# Tuning a minibinder for GDP-mannose pyrophosphatase

The target is GDP-mannose pyrophosphatase from a Bdellovibrionales bacterium.

Target sequence: MEARKNEVMNKYSNPWKTVSSKNIYTNPWLSLREDQVIRPDGQPGIYSVVETRIATGVIALTPEMDVYLVGQYRYPTECYSWEIVEGGTDDEETALAAIKRELQEEAGLLAAKWHNLGGKIHISNCISAEVARLFVATDLSQTQSAPDGTEVLEVRVEPFEHCLQMVERGEITDAMSIIALLRLEQEVRRGGWEQFF

Starting binder: MVTFEFNGREYPVTDADMDELIAYLSRHGSVSTIFLIRLLRRARAGDASSATKDAIRRRLKLVDRRGELDGYPFLSPAFRALIR

Every structure and outcome here is a computed prediction, with no binding measurements behind it.

## 1. F6Y+F35I+I37V+L62R

In the starting binder, our reference, F35 on helix 2 lies against target M65, F160, E161, V188 and W193. L62 on helix 3 meets target E161, while F6 and I37 make no lasting contact. What does this set of substitutions do?

Prediction: The modelled interaction gets stronger, and this mutant becomes the reference. I35 keeps target M65 and F160, and R62 hydrogen-bonds to target Q165. Binder V31 trades target E161 and V188 for L164 and R189. Binder T52 gains a hydrogen bond to target E64, while S32 loses its bond to E161. Arginine plausibly suits its polar surroundings better than leucine, though no substitution can take sole credit.

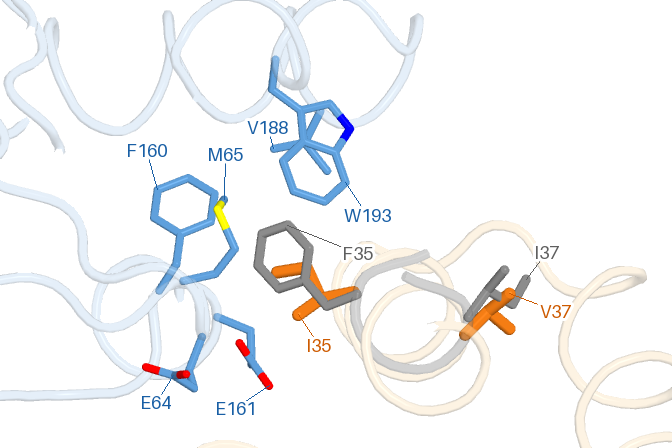
F35I and I37V with target M65, F160 and W193, showing old side chains in gray, new ones in orange and target residues in blue. These views use one predicted model apiece and draw its polar contacts as dashes; the description keeps to bonds found in a majority of the models.

## 2. R42E+A51L+R58Y+R62K

Binder R42 hydrogen-bonds to the backbone of target P63, A51 grazes E64, R58 forms a salt bridge with D66, and R62 bonds to Q165. Can other side chains do these jobs?

Prediction: A large loss, with no reliable placement on the target. Removing positive charges and adding a negative one probably suits this acidic surface poorly.

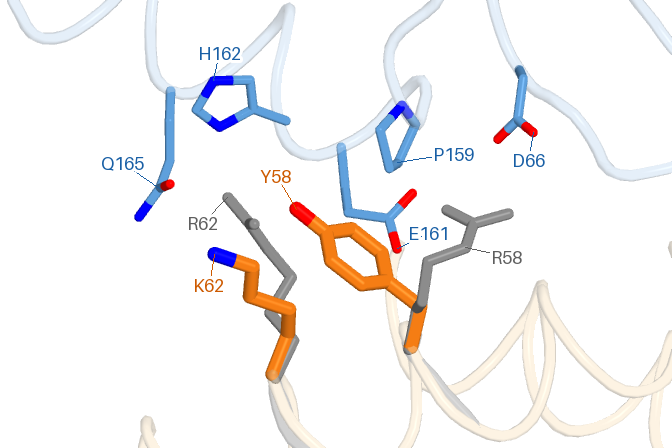
R58Y and R62K, laid onto the reference pose, with target D66, E161 and Q165.

## 3. S32M+A51G+A55G+R58P

Binder S32 brushes target E161, A51 and A55 sit by E64, and R58 pairs with D66. How does the binder take methionine, glycine and proline here?

Prediction: The mutant scores far below the reference, and its position is uncertain. Glycine and proline tend to destabilize helices, so helix 3 may suffer, besides losing the charge at 58.

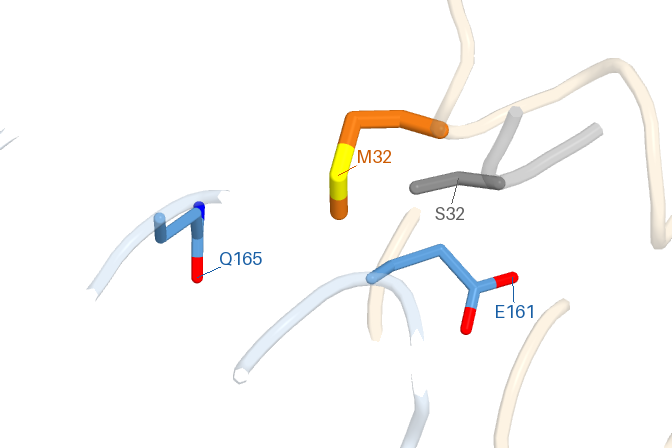
S32M with target E161 and Q165.

## 4. I35T+R42N+S49T+A51L

Binder I35 rests on target M65 and F160, R42 bonds to P63, and S49 and A51 skim E64. What follows from replacing them?

Prediction: The modelled interaction gets much weaker, with no dependable binding arrangement. Threonine brings a hydroxyl to a greasy patch, and asparagine may be too short to reach P63.

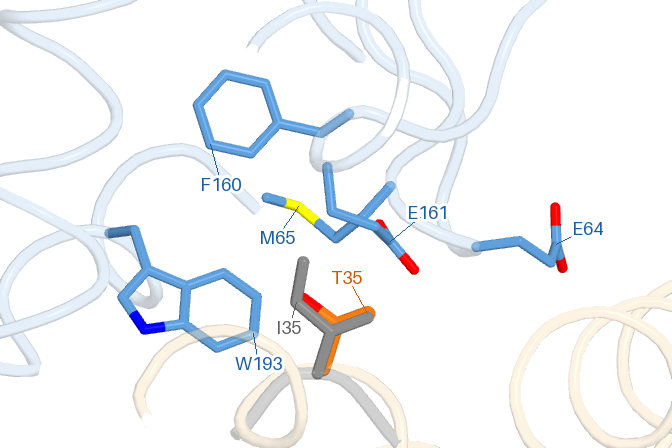
I35T, laid onto the reference pose, with target M65 and F160.

## 5. S30W+V31I

Binder S30, in a loop, lightly touches target R189. V31 nestles among target F160, L164, E185 and R189. Is there room for more bulk?

Prediction: This one scores below the reference. W30 finds no steady partner, I31 shifts to target E161, L164 and V188, and binder I34 loses V188. The site may fit valine more snugly, though tryptophan could share the blame.

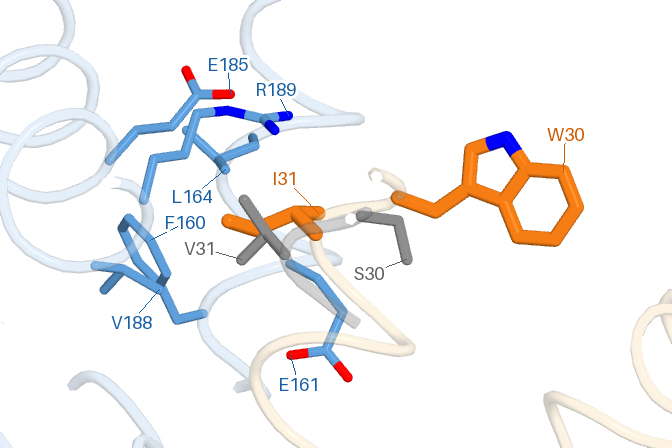
V31I and S30W with target F160, L164, V188 and R189.

## 6. V31T+S32N+I34M+R62K

Binder V31 sits by target F160 and L164, and I34 covers V188 and W193. S32 grazes E161, and R62 bonds to Q165. Are close chemical relatives interchangeable?

Prediction: The loss is large, and the model cannot settle on a placement. Threonine has valine's shape, but its hydroxyl may be costly to bury.

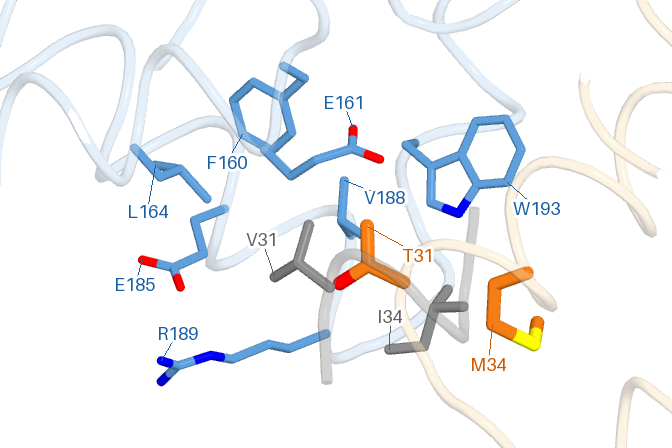
V31T and I34M with target F160, L164, V188 and W193.

## 7. E20A+R38A

Binder R38 on helix 2 lies along target W193, E194 and F197, forming a salt bridge with E194. E20 on helix 1 has no steady target contact. What happens when both become alanine?

Prediction: A predicted gain, making this the new reference. A38 keeps only W193. An exposed salt bridge may not repay the cost of immobilizing a long side chain, although E20A could also contribute.

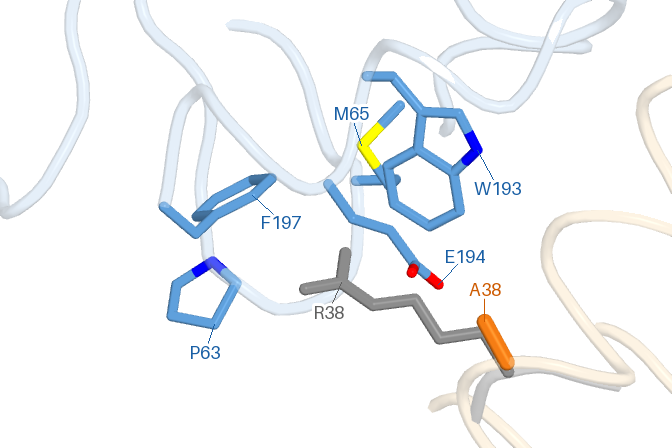
R38A with target W193, E194 and F197.

## 8. L39S+R58K

Binder L39 just reaches target P63 and E64, and R58 pairs with D66. Will serine and lysine serve?

Prediction: The mutant falls far below the reference. S39 has no stable contact, and K58 pairs with target E64 instead. The binder shifts, losing the hydrogen bonds from its R42 and T52. Charge alone may not be enough at 58, though L39S clouds the comparison.

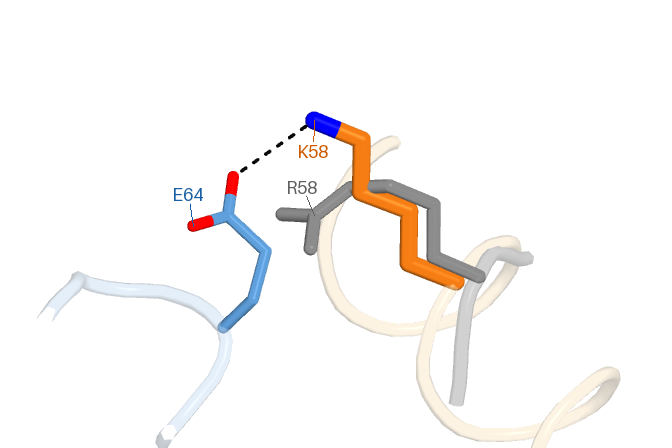
R58K with target E64, the old binder laid onto the new pose.

## 9. D17E+L25A+D64N+R66N

Of these binder residues, only R66 touches the target, and only faintly, at Q165. Do such peripheral positions matter?

Prediction: The modelled interaction gets weaker. None of the new residues holds a contact. Binder R62 picks up target E161 and H162, while T52 loses its bond to E64. The contacts offer no clear explanation.

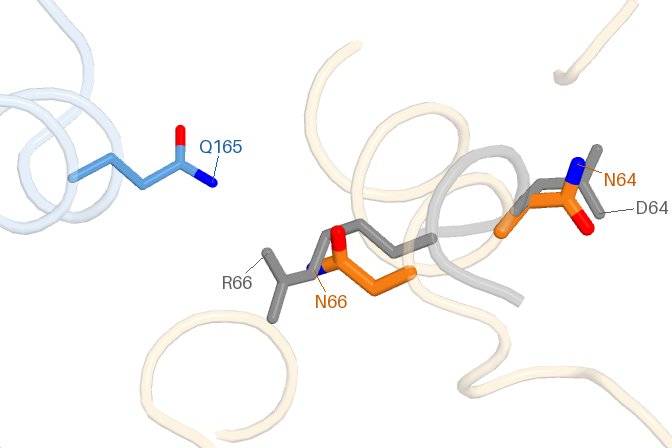
R66N and D64N with target Q165.

## 10. A38R+T52V

Binder A38 touches target W193, and T52 on helix 3 hydrogen-bonds to E64. How do arginine and valine compare?

Prediction: A large predicted loss. R38 regains its salt bridge with target E194, while V52, unable to make the hydrogen bond, leans on P63. Both may cost something, consistent with R38 being dispensable in mutant 7.

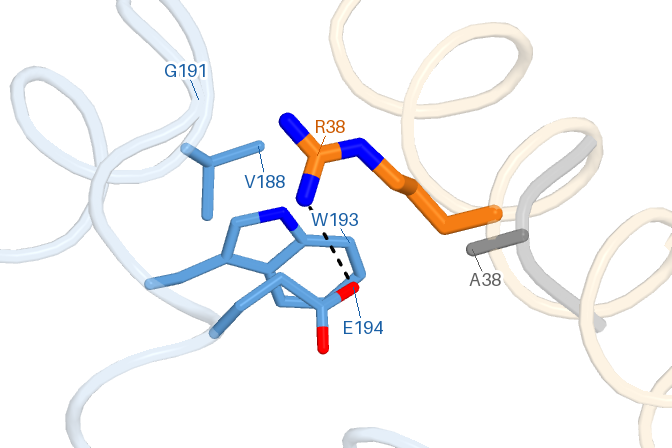
A38R with target W193 and E194.

## 11. V31Q+L39R+S49K+R59H

Binder V31 contacts target F160, L164, E185, V188 and R189, while L39 and S49 skim E64. R59 bonds to the backbone of target E64 and M65 and forms salt bridges with D66 and E161. What does this polar set do?

Prediction: It scores far below the reference, without a trustworthy pose. Histidine lacks arginine's reach and dependable charge, and glutamine probably suits the hydrophobic patch poorly.

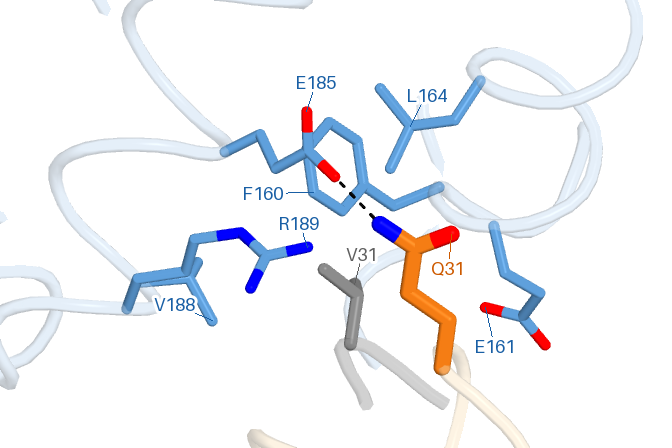
V31Q with target F160, L164 and V188.

## 12. L39K+S49R

Binder L39 brushes target P63 and E64, and loop residue S49 brushes E64. What does positive charge do near this glutamate?

Prediction: The modelled interaction weakens sharply. Neither residue pairs with target E64: K39 only grazes P63, and R49 has no steady contact. Binder R42 and T52 lose their hydrogen bonds, as in mutant 8, hinting that L39 helps seat this edge.

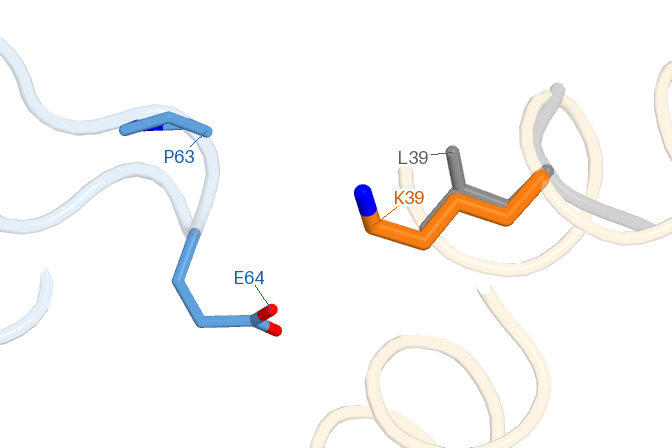
L39K with target P63 and E64, the old binder laid onto the new pose.

## 13. S30M+I34V+I35A+R62H

Binder I34 rests on target V188, and I35 on M65 and F160. S30 skims R189, and R62 bonds to Q165. How do smaller side chains fare on helix 2, alongside these other changes?

Prediction: A large loss, leaving the binder's position unresolved. Trimming both isoleucines probably leaves the hydrophobic patch underfilled.

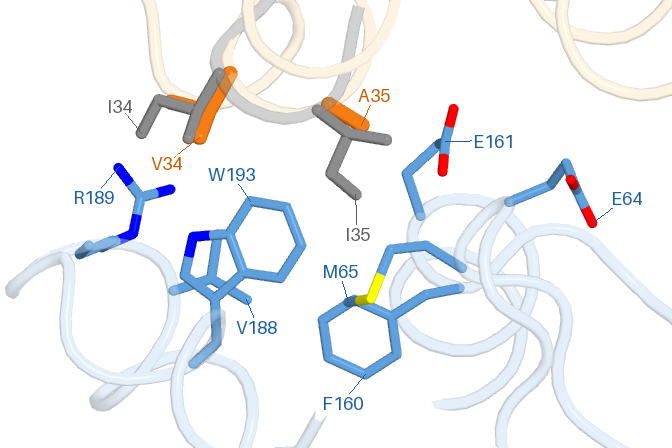
I35A and I34V, laid onto the reference pose, with target M65, F160 and V188.

## 14. R27K+I35L+T52V+R62L

Binder I35 meets target M65 and F160, T52 bonds to E64, and R62 to Q165. R27 has no steady contact. Is a more hydrophobic interface preferable?

Prediction: The mutant scores below the reference. L35 adds target V188 and W193, and binder R42 gains a salt bridge with E64. But V52 and L62 cannot make the old hydrogen bonds, which may outweigh those additions.

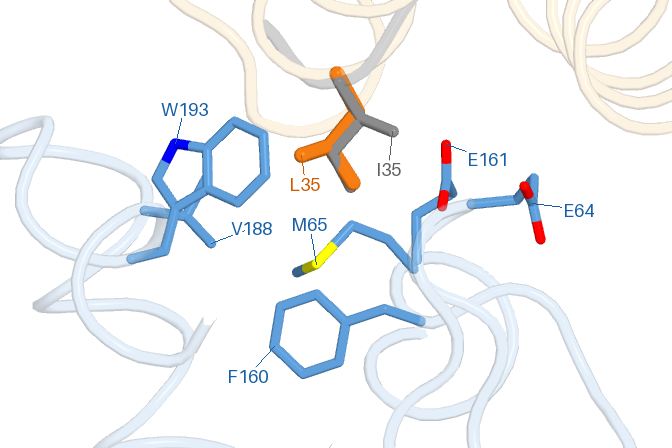
I35L with target M65, F160, V188 and W193.

## 15. S32T+A51S

Binder S32 and A51 lightly touch target E161 and E64, respectively. Do these small changes register?

Prediction: Essentially a tie, so the reference stays. T32 still grazes target E161, S51 settles against E64, and binder R59 loses its salt bridge with D66. Both positions seem to tolerate small polar residues.

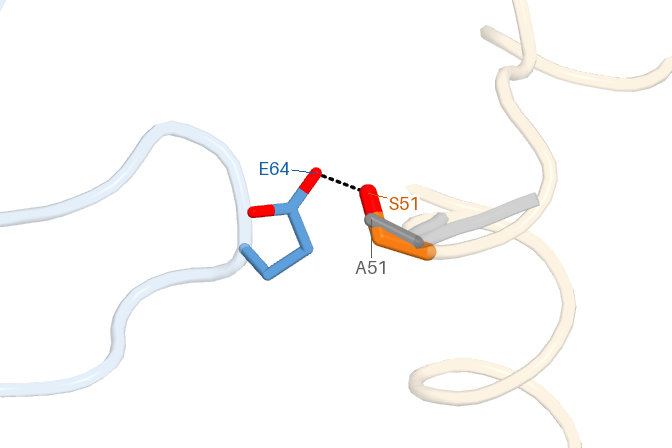
A51S with target E64.

## 16. I35F+A55K

Binder I35 sits on target M65 and F160, and A55 lies against E64. What comes of restoring phenylalanine and adding lysine?

Prediction: The modelled interaction is much weaker, and the pose is unreliable. The starting binder accommodated F35, so suspicion falls on K55, which may be too bulky despite its complementary charge.

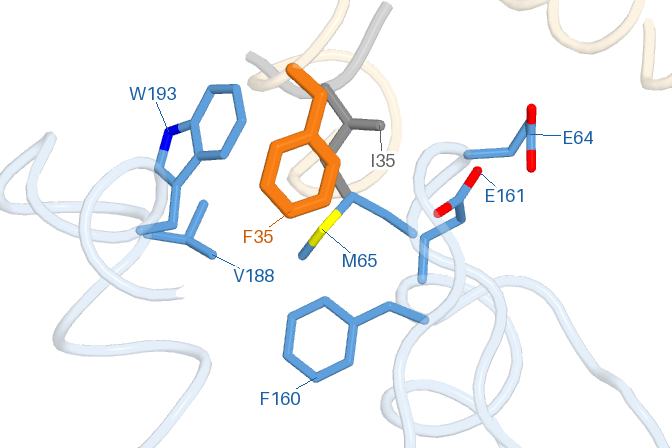
I35F with target M65, F160 and W193.

## 17. R66N+F79L

Binder R66 on helix 3 grazes target Q165, and F79 on helix 4 makes no lasting contact. What is the effect of shortening both?

Prediction: The mutant scores above the reference and replaces it. Neither new residue holds a target contact, but binder R62 now also rests on target E161. That contact and R66N both appeared in mutant 9, which lost ground, so the gain remains unexplained.

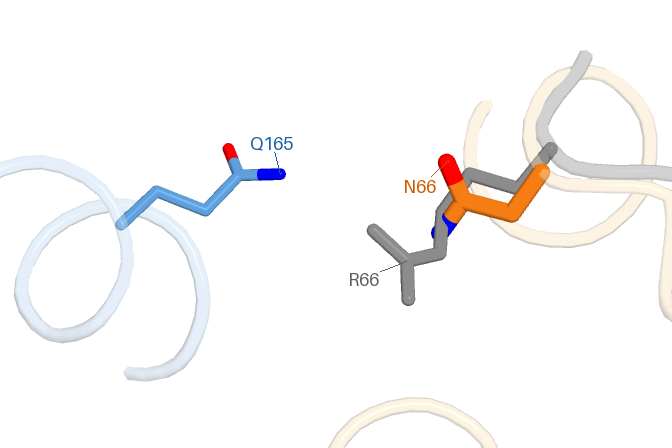
R66N with target Q165.

## 18. V31I+S32D+R42M+A55D

Binder V31 sits among target F160, L164 and V188, and R42 bonds to P63. S32 borders E161, and A55 borders E64. How does the interface respond to these replacements?

Prediction: A large loss, with no convincing placement. Both aspartates would face target glutamates and are likely repelled, while methionine cannot replace arginine's hydrogen bond.

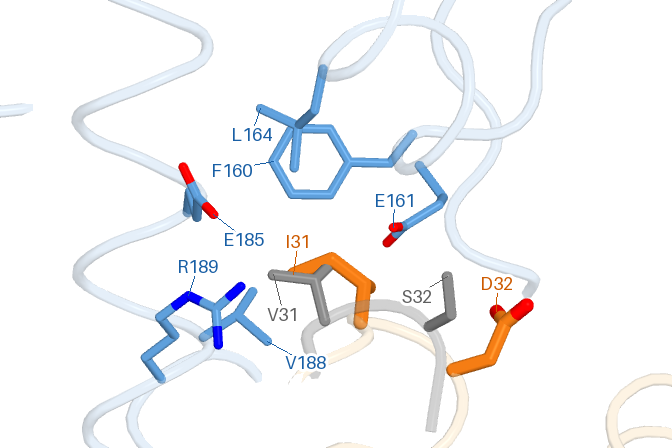
V31I and S32D with target F160, E161 and L164.

## What this target wants

Mutant 17 is the best overall, scoring far above the start with a confidently modelled interface. It carries F6Y+E20A+F35I+I37V+R38A+L62R+R66N+F79L.

Final binder: MVTFEYNGREYPVTDADMDALIAYLSRHGSVSTIILVALLRRARAGDASSATKDAIRRRLKRVDRNGELDGYPFLSPALRALIR

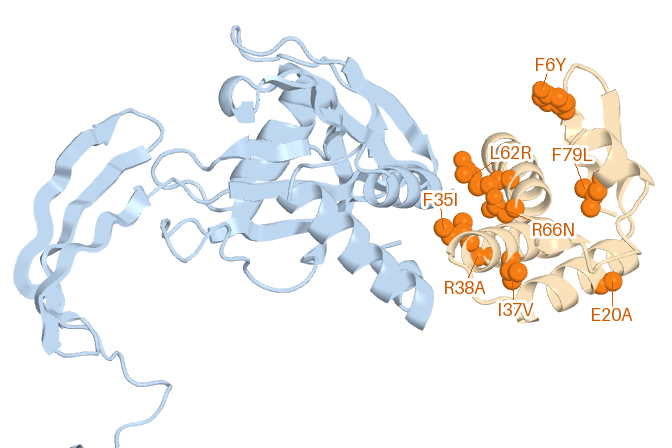
The final complex, with the target pale blue, the binder pale orange and side chains that differ from the start as orange spheres.

On binder helix 2, the predictions favor compact hydrophobic residues: V31, I34 and I35 over target M65, F160, L164 and V188, with A38 against W193. Just before them, the backbone of binder G29 hydrogen-bonds to target R189.

On the polar side, they favor arginines with specific partners. Binder R42 bonds to the backbone of target P63, R58 pairs with D66, R59 joins D66, E161 and the E64 and M65 backbone, and R62 reaches E161 and Q165. Against target E64, they favor a hydroxyl at binder 52 and a small alanine at 55.

Since substitutions came in groups, the warnings are inferences. The predictions discourage polar residues at binder 31, 35 and 39, acids facing the target's glutamates, glycine or proline in helix 3, and positive charge added simply because an acid is nearby.